Editing a nanobody against phosphoribosyl-ATP pyrophosphatase

The target is bacterial phosphoribosyl-ATP pyrophosphatase: MDRKTFEELFAELQQKATGDPATSRTAELVGKGVHAIGKKVVEEAAEVWMAAEYEGADATAEEISQLLYHLQVMMIARGISLDDVYSHL

The starting nanobody, numbered sequentially along its chain, is: DVQLVESGGGLVQAGGSLRLSCAASGFTFPPLFEYWGRQAPGKGREWVSGIHVTFGTTAYAKSVKGRFTISRDNAKNTLYLQMNNLKPEDTALYYCARLENSPYGLLYWGQGTQVTVSS

Computed backbone of the complex, before any changes:
């Protein structure tokens, strides 16, 4: 399977976030800080809810993927590892 | 008072090497990212390299990839840039920057150290 796992996404986003903010949206967003990232997390969570109620499975999965992306951006912005998160599961 | 102080610049012939240092002091928040940038005379600032301090992930501009290496000594709170196979177009004022690991996302800059590469 060529599907990107949550772990693979995190490694990719670490690389992107470390790159040039002028050419990387992830680096730009990290540089904006916790408040800006937090607003995106809340927005994507709301989109997941709305898609689940009013759209369909494919739209809901797309919004979930966007929420996962922004959660990982928050982790990178605060230096939180996958193991840090997993230890609470 | 927060400070970023670059050192190690100088005059070097093409093909040569230099190692830049950036010593940080006075910060109350830990670093999240650290960067090297440069500014050639009459040009805008150019991002050169970055490092995620917690994870150690590094990135480089295409123009320096394979020739420059960013690293950090956490115990000394010092960022480094090893510059190999220098070219005249690498001539610039090199400065470091630090993005704090804080909710405020503050970015700090050093004053820079001059690197001049003669042909």
């Amino acid at each position: 399977m060529d599907r990107k796992t949550f772990e693979e996404l995190f490694a990719e986003l670490q690389q992107k976030a470390t790159g040039d903010p002028a050419t990387s949206r992830t680096a730009e967003l990290v540089g904006k800080g916790v408040h800006a990232i937090g607003k995106k997390v809340v927005e994507e969570a709301a989109e997941v809810w709305m898609a689940a109620e009013y759209e369909g499975a494919d739209a809901t999965a797309e919004e979930i993927s966007q929420l996962l992306y922004h959660l990982q951006v928050m982790m990178i912005a605060r230096g939180i590892s996958l193991d840090d998160v997993y230890s609470h599961l | 008072d927060v400070q970023l102080v670059e050192s190690g610049g100088g005059l070097v012939q093409a093909g040569g090497s230099l190692r830049l240092s950036c010593a940080a002091s006075g910060f109350t928040f830990p670093p999240l990212f650290e960067y090297w940038g440069r500014q050639a005379p009459g040009k805008g600032r150019e991002w050169v390299s970055g490092i995620h301090v917690t994870f150690g992930t590094t990135a480089y501009a295409k123009s320096v990839k394979g020739r420059f290496t960013i690293s950090r000594d956490n115990a000394k709170n010092t960022l480094y840039l090893q510059m190999n196979n220098l070219k005249p177009e690498d001539t610039a004022l090199y400065y470091c920057a630090r993005l704090e690991n804080s909710p405020y996302g503050l970015l700090y800059w050093g004053q820079g150290t001059q690197v001049t590469v003669s042909s």

Nothing here is measured in a lab; all structures and outcomes are computed predictions.

What happens when the binder's Thr54, resting on target Gly79, changes to Val, and Ser102, grazing target Val34, changes to Thr?

Result: The modelled interaction gets stronger, and both edits are kept. Val54 stays on Gly79, while binder Leu99 reaches target Gly31 and binder Pro103 forms backbone hydrogen bonds with target Val34 and His35. Valine may suit a contact that needs no hydroxyl, though either edit could be responsible.

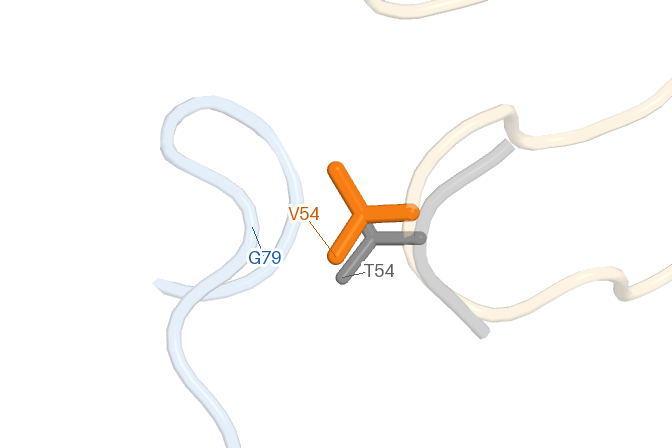
Thr54 to Val beside target Gly79, with the old side chain gray, the new one orange and the target blue. Each close-up shows one of several predicted models, with close polar atoms joined by dashes; some don't hold up in repeat predictions, and the text doesn't count them.

How does a variant fare with Leu32 to Tyr, Val54 to Gln, Thr58 to His and Tyr104 to Glu? The old residues meet target Ala77, Gly79, Gln15 and His35, respectively.

Result: It is far less likely to bind, by the model, which cannot place it reliably. Larger, more polar side chains may fit poorly against the small Ala77 and Gly79.

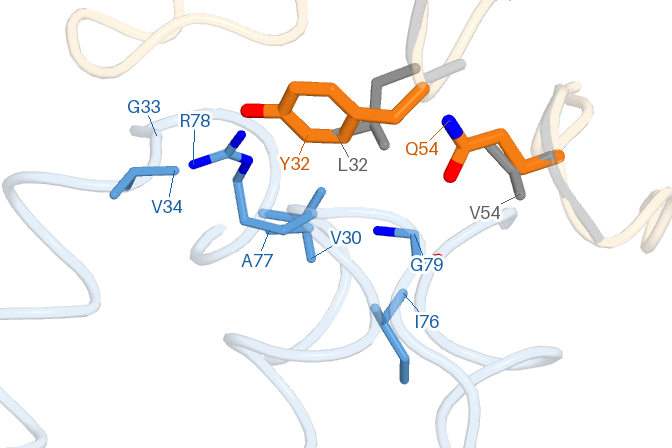
Leu32 to Tyr and Val54 to Gln, near target Ala77 and Gly79.

What about Val54 to Leu, at target Gly79, with Gly105 to Pro, where the binder skims target Gly31, Lys32 and Gly33?

Result: The pair is predicted to be tolerated, without gain, and is not kept. Pro105 settles against Lys32 and Gly33, and binder Tyr104 hydrogen-bonds to target His35, but Leu54 has less contact with Gly79. These effects may cancel.

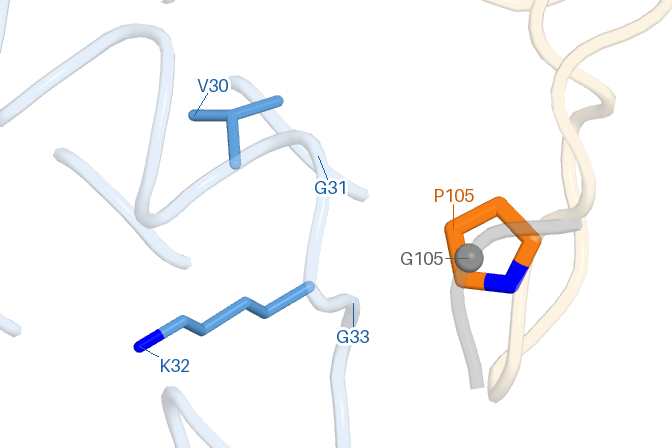
Gly105 to Pro beside target Gly31, Lys32 and Gly33.

What follows from Phe33 to Ala, Thr57 to Ser, Asn101 to Ala and Tyr104 to Thr? On the target, Phe33 covers Ala17, Thr18 and Val30, Thr57 hydrogen-bonds to Gln14, Asn101 brushes Ala77 and Arg78, and Tyr104 meets His35.

Result: The edits are predicted to impair binding severely, and no dependable complex emerges. Every side chain shrinks, so lost packing is a plausible cause.

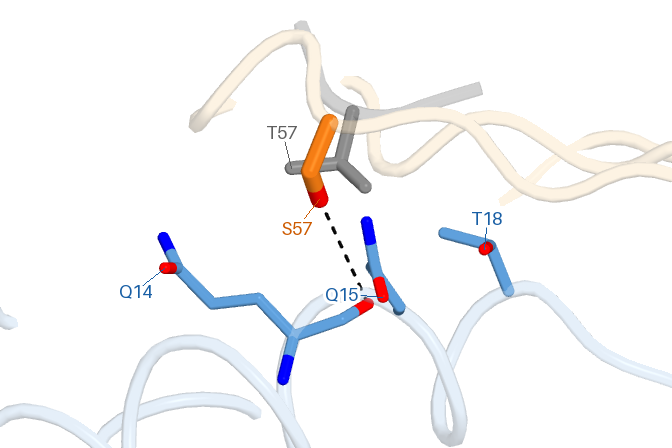
Thr57 to Ser beside target Gln14, Gln15 and Thr18.

The binder's Gly50 and Ile51 both lightly touch target Thr18. What do Gly50 to Asn and Ile51 to Thr do?

Result: The modelled interaction is essentially unchanged, and neither edit is kept. Asn50 hydrogen-bonds to the backbone of target Gly19, but losses elsewhere, including binder Pro103's bond to target Val34, may offset that.

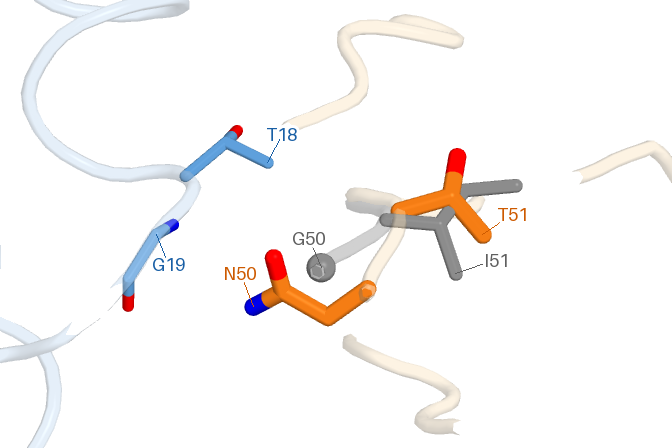
Gly50 to Asn and Ile51 to Thr, near target Thr18 and Gly19.

What if Phe33, lying on target Ala17, Thr18 and Val30, changes to Ile, while Thr57, hydrogen-bonded to target Gln14, changes to Val?

Result: This is predicted to improve binding and becomes the best design so far. Ile33 makes lighter contact, and Val57 loses the hydrogen bond but still lies against target Gln14 and Gln15. Binder Asn101 gains hydrogen bonds to target Arg78. Glutamine has nonpolar carbons below its amide, which may suit valine.

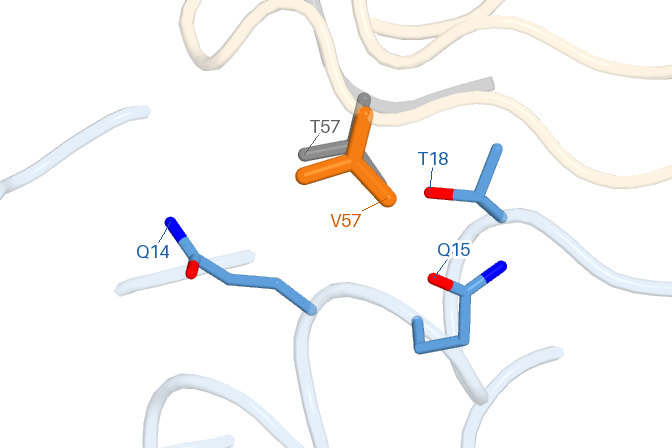
Thr57 to Val beside target Gln14, Gln15 and Thr18.

The binder's Leu32 rests on target Ala77, while its Leu107 has no lasting contact. How do Leu32 to Asp and Leu107 to Arg fare?

Result: The modelled interaction gets weaker. Asp32 still meets Ala77 and Arg107 grazes target Gly31, but binder Asn101 loses its bond to the backbone of target Arg78. A charge against alanine's methyl group may be costly.

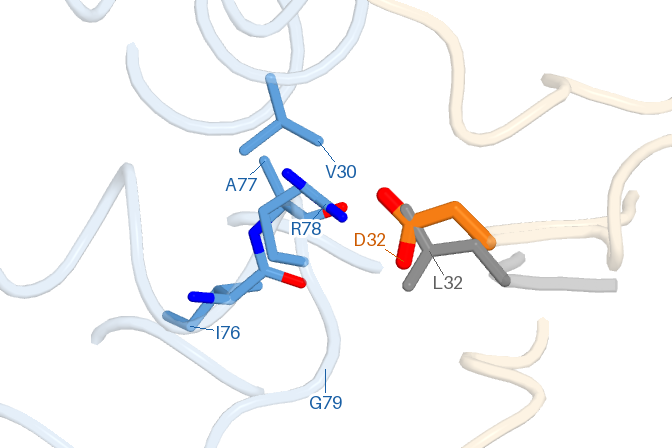
Leu32 to Asp near target Ile76, Ala77 and Arg78.

What comes of Tyr35 to Ser, Phe55 to Asn, Leu99 to Tyr and Pro103 to Ala? Tyr35 has no regular partner, while Phe55 nestles among target Phe10, Gln14, Ile76, Gly79, Ile80 and Ser81. Leu99 meets target Val30, and Pro103 meets target Val34 and Arg78.

Result: The combination is predicted to be very damaging. Tyr99 and Ala103 still reach the target, but Asn55 retains only a faint contact with Gln14. Emptying that largely hydrophobic pocket probably contributes.

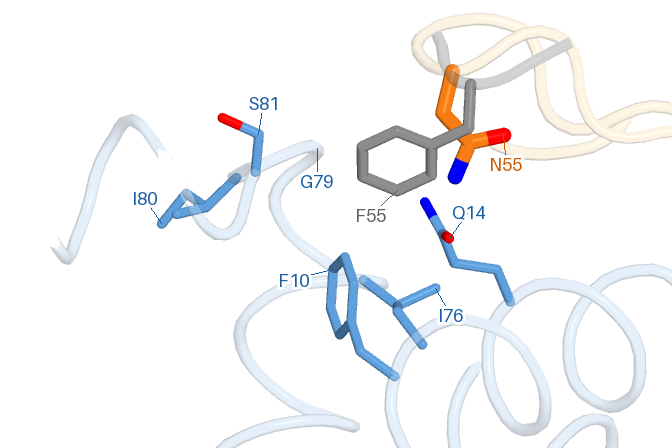
Phe55 to Asn among target Phe10, Gln14, Ile76 and Ile80.

How about Phe55 to Thr in that pocket, together with Ala59 to Leu, where the alanine sits against target Thr18?

Result: By the model, this variant is much less likely to bind, and its placement is uncertain. Threonine may underfill the pocket, leucine may crowd Thr18, or both.

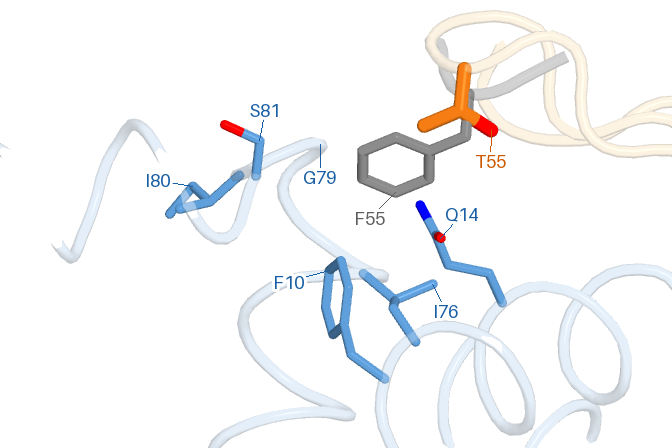
Phe55 to Thr among target Phe10, Gln14, Ile76 and Ile80.

The binder's Ile33 brushes target Ala17 and Val30, and its Gly50 brushes target Thr18. What do Ile33 to Val and Gly50 to Leu bring?

Result: The modelled interaction gets far weaker, with no convincing arrangement. Position 50 accepted asparagine earlier, so size alone is an unlikely explanation. Leucine's shape or lack of polarity may matter, as may the shorter Val33.

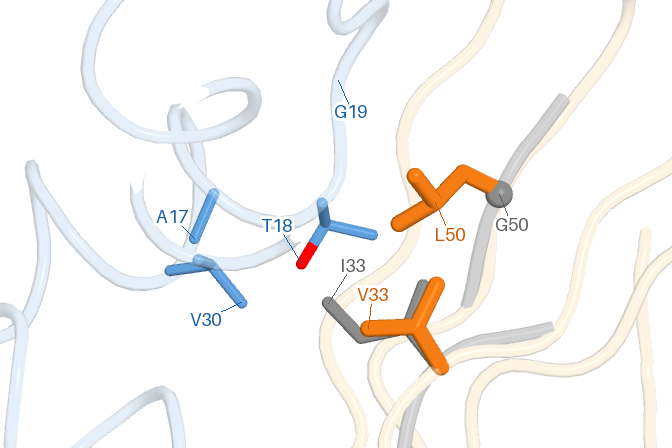
Gly50 to Leu and Ile33 to Val, overlaid on the earlier design's pose near target Ala17, Thr18, Gly19 and Val30.

What is the effect of Leu32 to Ser, Val57 to Ser, Asn101 to Leu and Leu107 to Arg? On the target, Leu32 meets Ala77, Val57 meets Gln14 and Gln15, and Asn101 bonds to Arg78, while Leu107 has no regular partner.

Result: These edits are predicted to impair binding greatly. Leu101 lies against Arg78 without hydrogen bonds, and both serines only skim their partners. Lost nonpolar packing is a likely contributor.

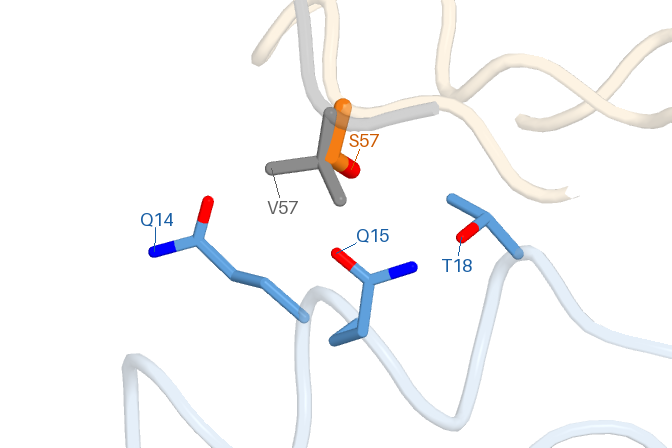
Val57 to Ser beside target Gln14, Gln15 and Thr18.

What happens with His52 to Arg, Phe55 to Ser, Leu99 to Gly and Gly105 to Ile? His52 hydrogen-bonds to the backbone of target Ile76, Phe55 fills its pocket, Leu99 meets target Val30, and Gly105 grazes target Gly31.

Result: Binding is far less likely, by the model, which finds no trustworthy fit. Disturbing the pocket and the neighboring hydrogen bond together may be too much.

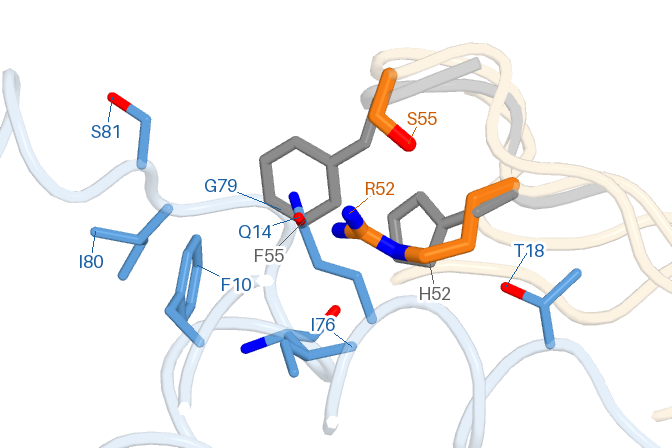
Phe55 to Ser and His52 to Arg, overlaid on the earlier design's pose near target Phe10, Thr18 and Ile76.

And if the pocket edit Phe55 to Thr comes with Pro103 to Gln, where the proline lies against target Val34 and Arg78?

Result: The pair is predicted to be highly damaging. Gln103 makes backbone hydrogen bonds with target Val34 and His35, but Thr55 only just reaches target Gln14. Backbone bonds apparently cannot replace the packing of the lost rings.

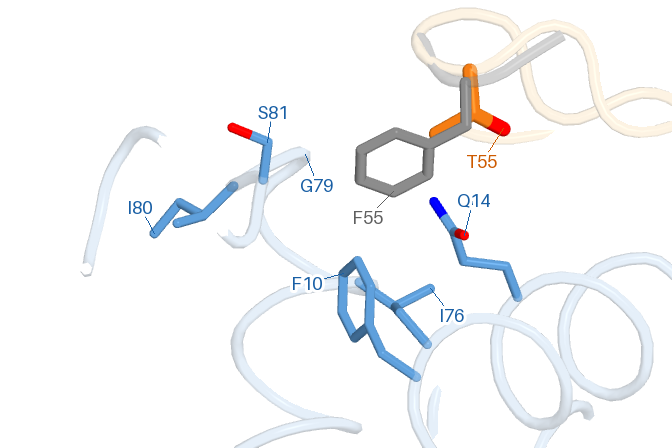
Phe55 to Thr near target Phe10, Gln14, Ile76 and Ile80.

How does the binder respond to Pro30 to Ser, Glu34 to Asp, Asn101 to Gly and Gly105 to Tyr? The first two have no lasting contact, Asn101 hydrogen-bonds to target Arg78, and Gly105 skims target Gly31.

Result: The set is predicted to be advantageous, and all four edits are kept. Tyr105 spreads over target Gly33, Val34 and Ala77 and hydrogen-bonds to Ala77's backbone. Gly101 lets go of Arg78, which binder Thr102 now meets, and binder Tyr35 reaches target Pro21. The new ring plausibly outweighs the lost bonds, though its effect is not isolated.

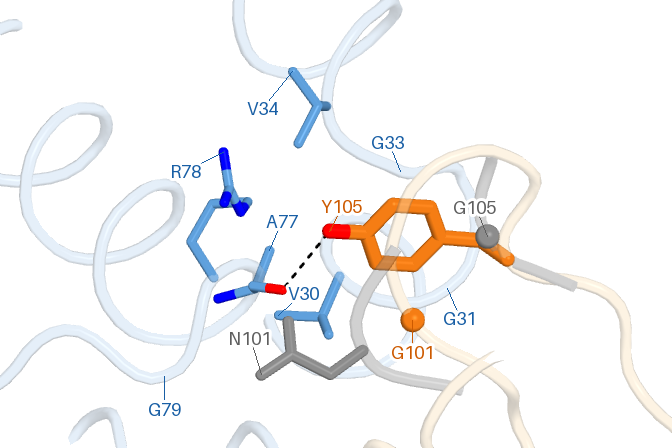
Gly105 to Tyr and Asn101 to Gly, near target Gly33, Val34, Ala77 and Arg78.

What if Ile33, lightly touching target Ala17, Thr18 and Val30, changes to Leu, and Tyr105, on target Gly33, Val34 and Ala77, changes to Gly?

Result: The modelled interaction gets weaker. Leu33 rests on Thr18 and binder Pro103 regains backbone bonds, but Gly105 no longer reaches Val34 or Ala77. This supports a role for the tyrosine, although Leu33 may contribute.

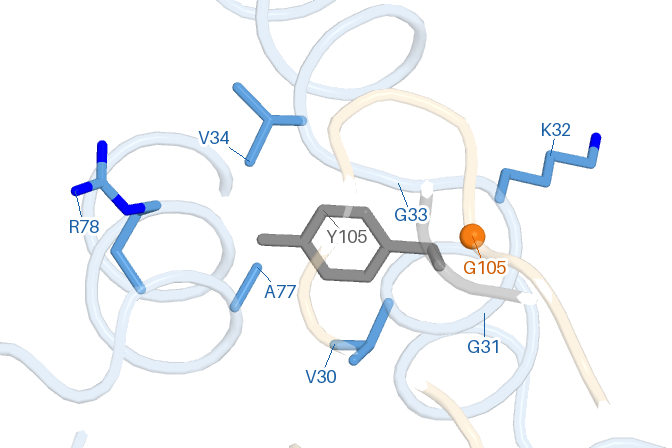
Tyr105 to Gly near target Gly33, Val34 and Ala77.

What about Ile33 to Ala, at the same light contacts, with Val57 to Thr, against target Gln14 and Gln15?

Result: This is predicted to impair binding sharply. Ala33 loses touch with the target, while Thr57 hydrogen-bonds to Gln14's backbone but no longer lies against Gln15. The new bond seems a poor exchange for nonpolar contact.

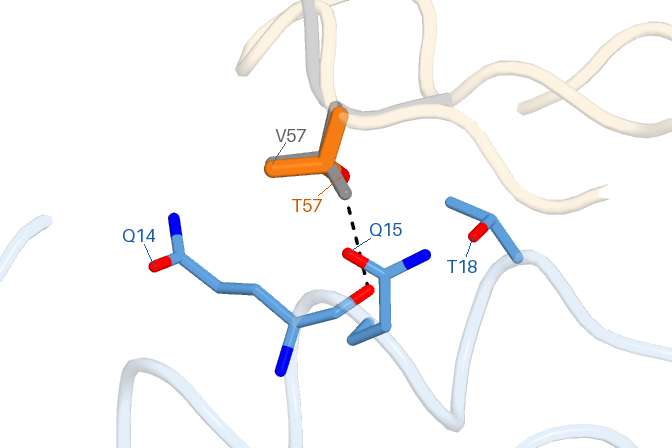
Val57 to Thr beside target Gln14, Gln15 and Thr18.

The best design overall is far more likely to bind than the start, by the model, and its interface is predicted with confidence. It carries Pro30 to Ser, Phe33 to Ile, Glu34 to Asp, Thr54 to Val, Thr57 to Val, Asn101 to Gly, Ser102 to Thr and Gly105 to Tyr.

Its sequence is: DVQLVESGGGLVQAGGSLRLSCAASGFTFSPLIDYWGRQAPGKGREWVSGIHVVFGVTAYAKSVKGRFTISRDNAKNTLYLQMNNLKPEDTALYYCARLEGTPYYLLYWGQGTQVTVSS

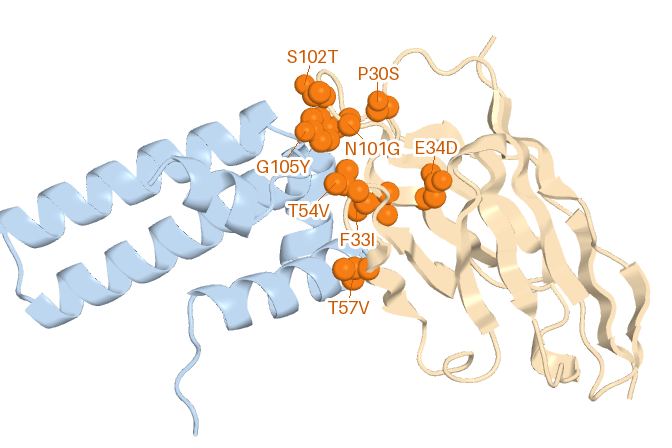
The whole final complex, with the target pale blue, the binder pale orange and side chains that differ from the start as orange spheres.

The predictions favor two aromatic anchors on the binder: Phe55 in the target pocket around Phe10, Ile76 and Ile80, and Tyr105 across target Gly33, Val34 and Ala77. Around them, they favor nonpolar side chains, with Leu32 on target Ala77, Ile33 near target Val30, Val54 on target Gly79 and Val57 along target Gln14 and Gln15. The favored design also keeps hydrogen bonds from His52 to the backbone of target Ile76 and from Thr58's backbone to target Gln15.

Because edits always come in groups, each preference is an inference. Still, the predictions argue against small polar residues at binder position 55, polar or charged ones at 32, anything smaller than isoleucine at 33, and giving up packing merely to add a hydrogen bond.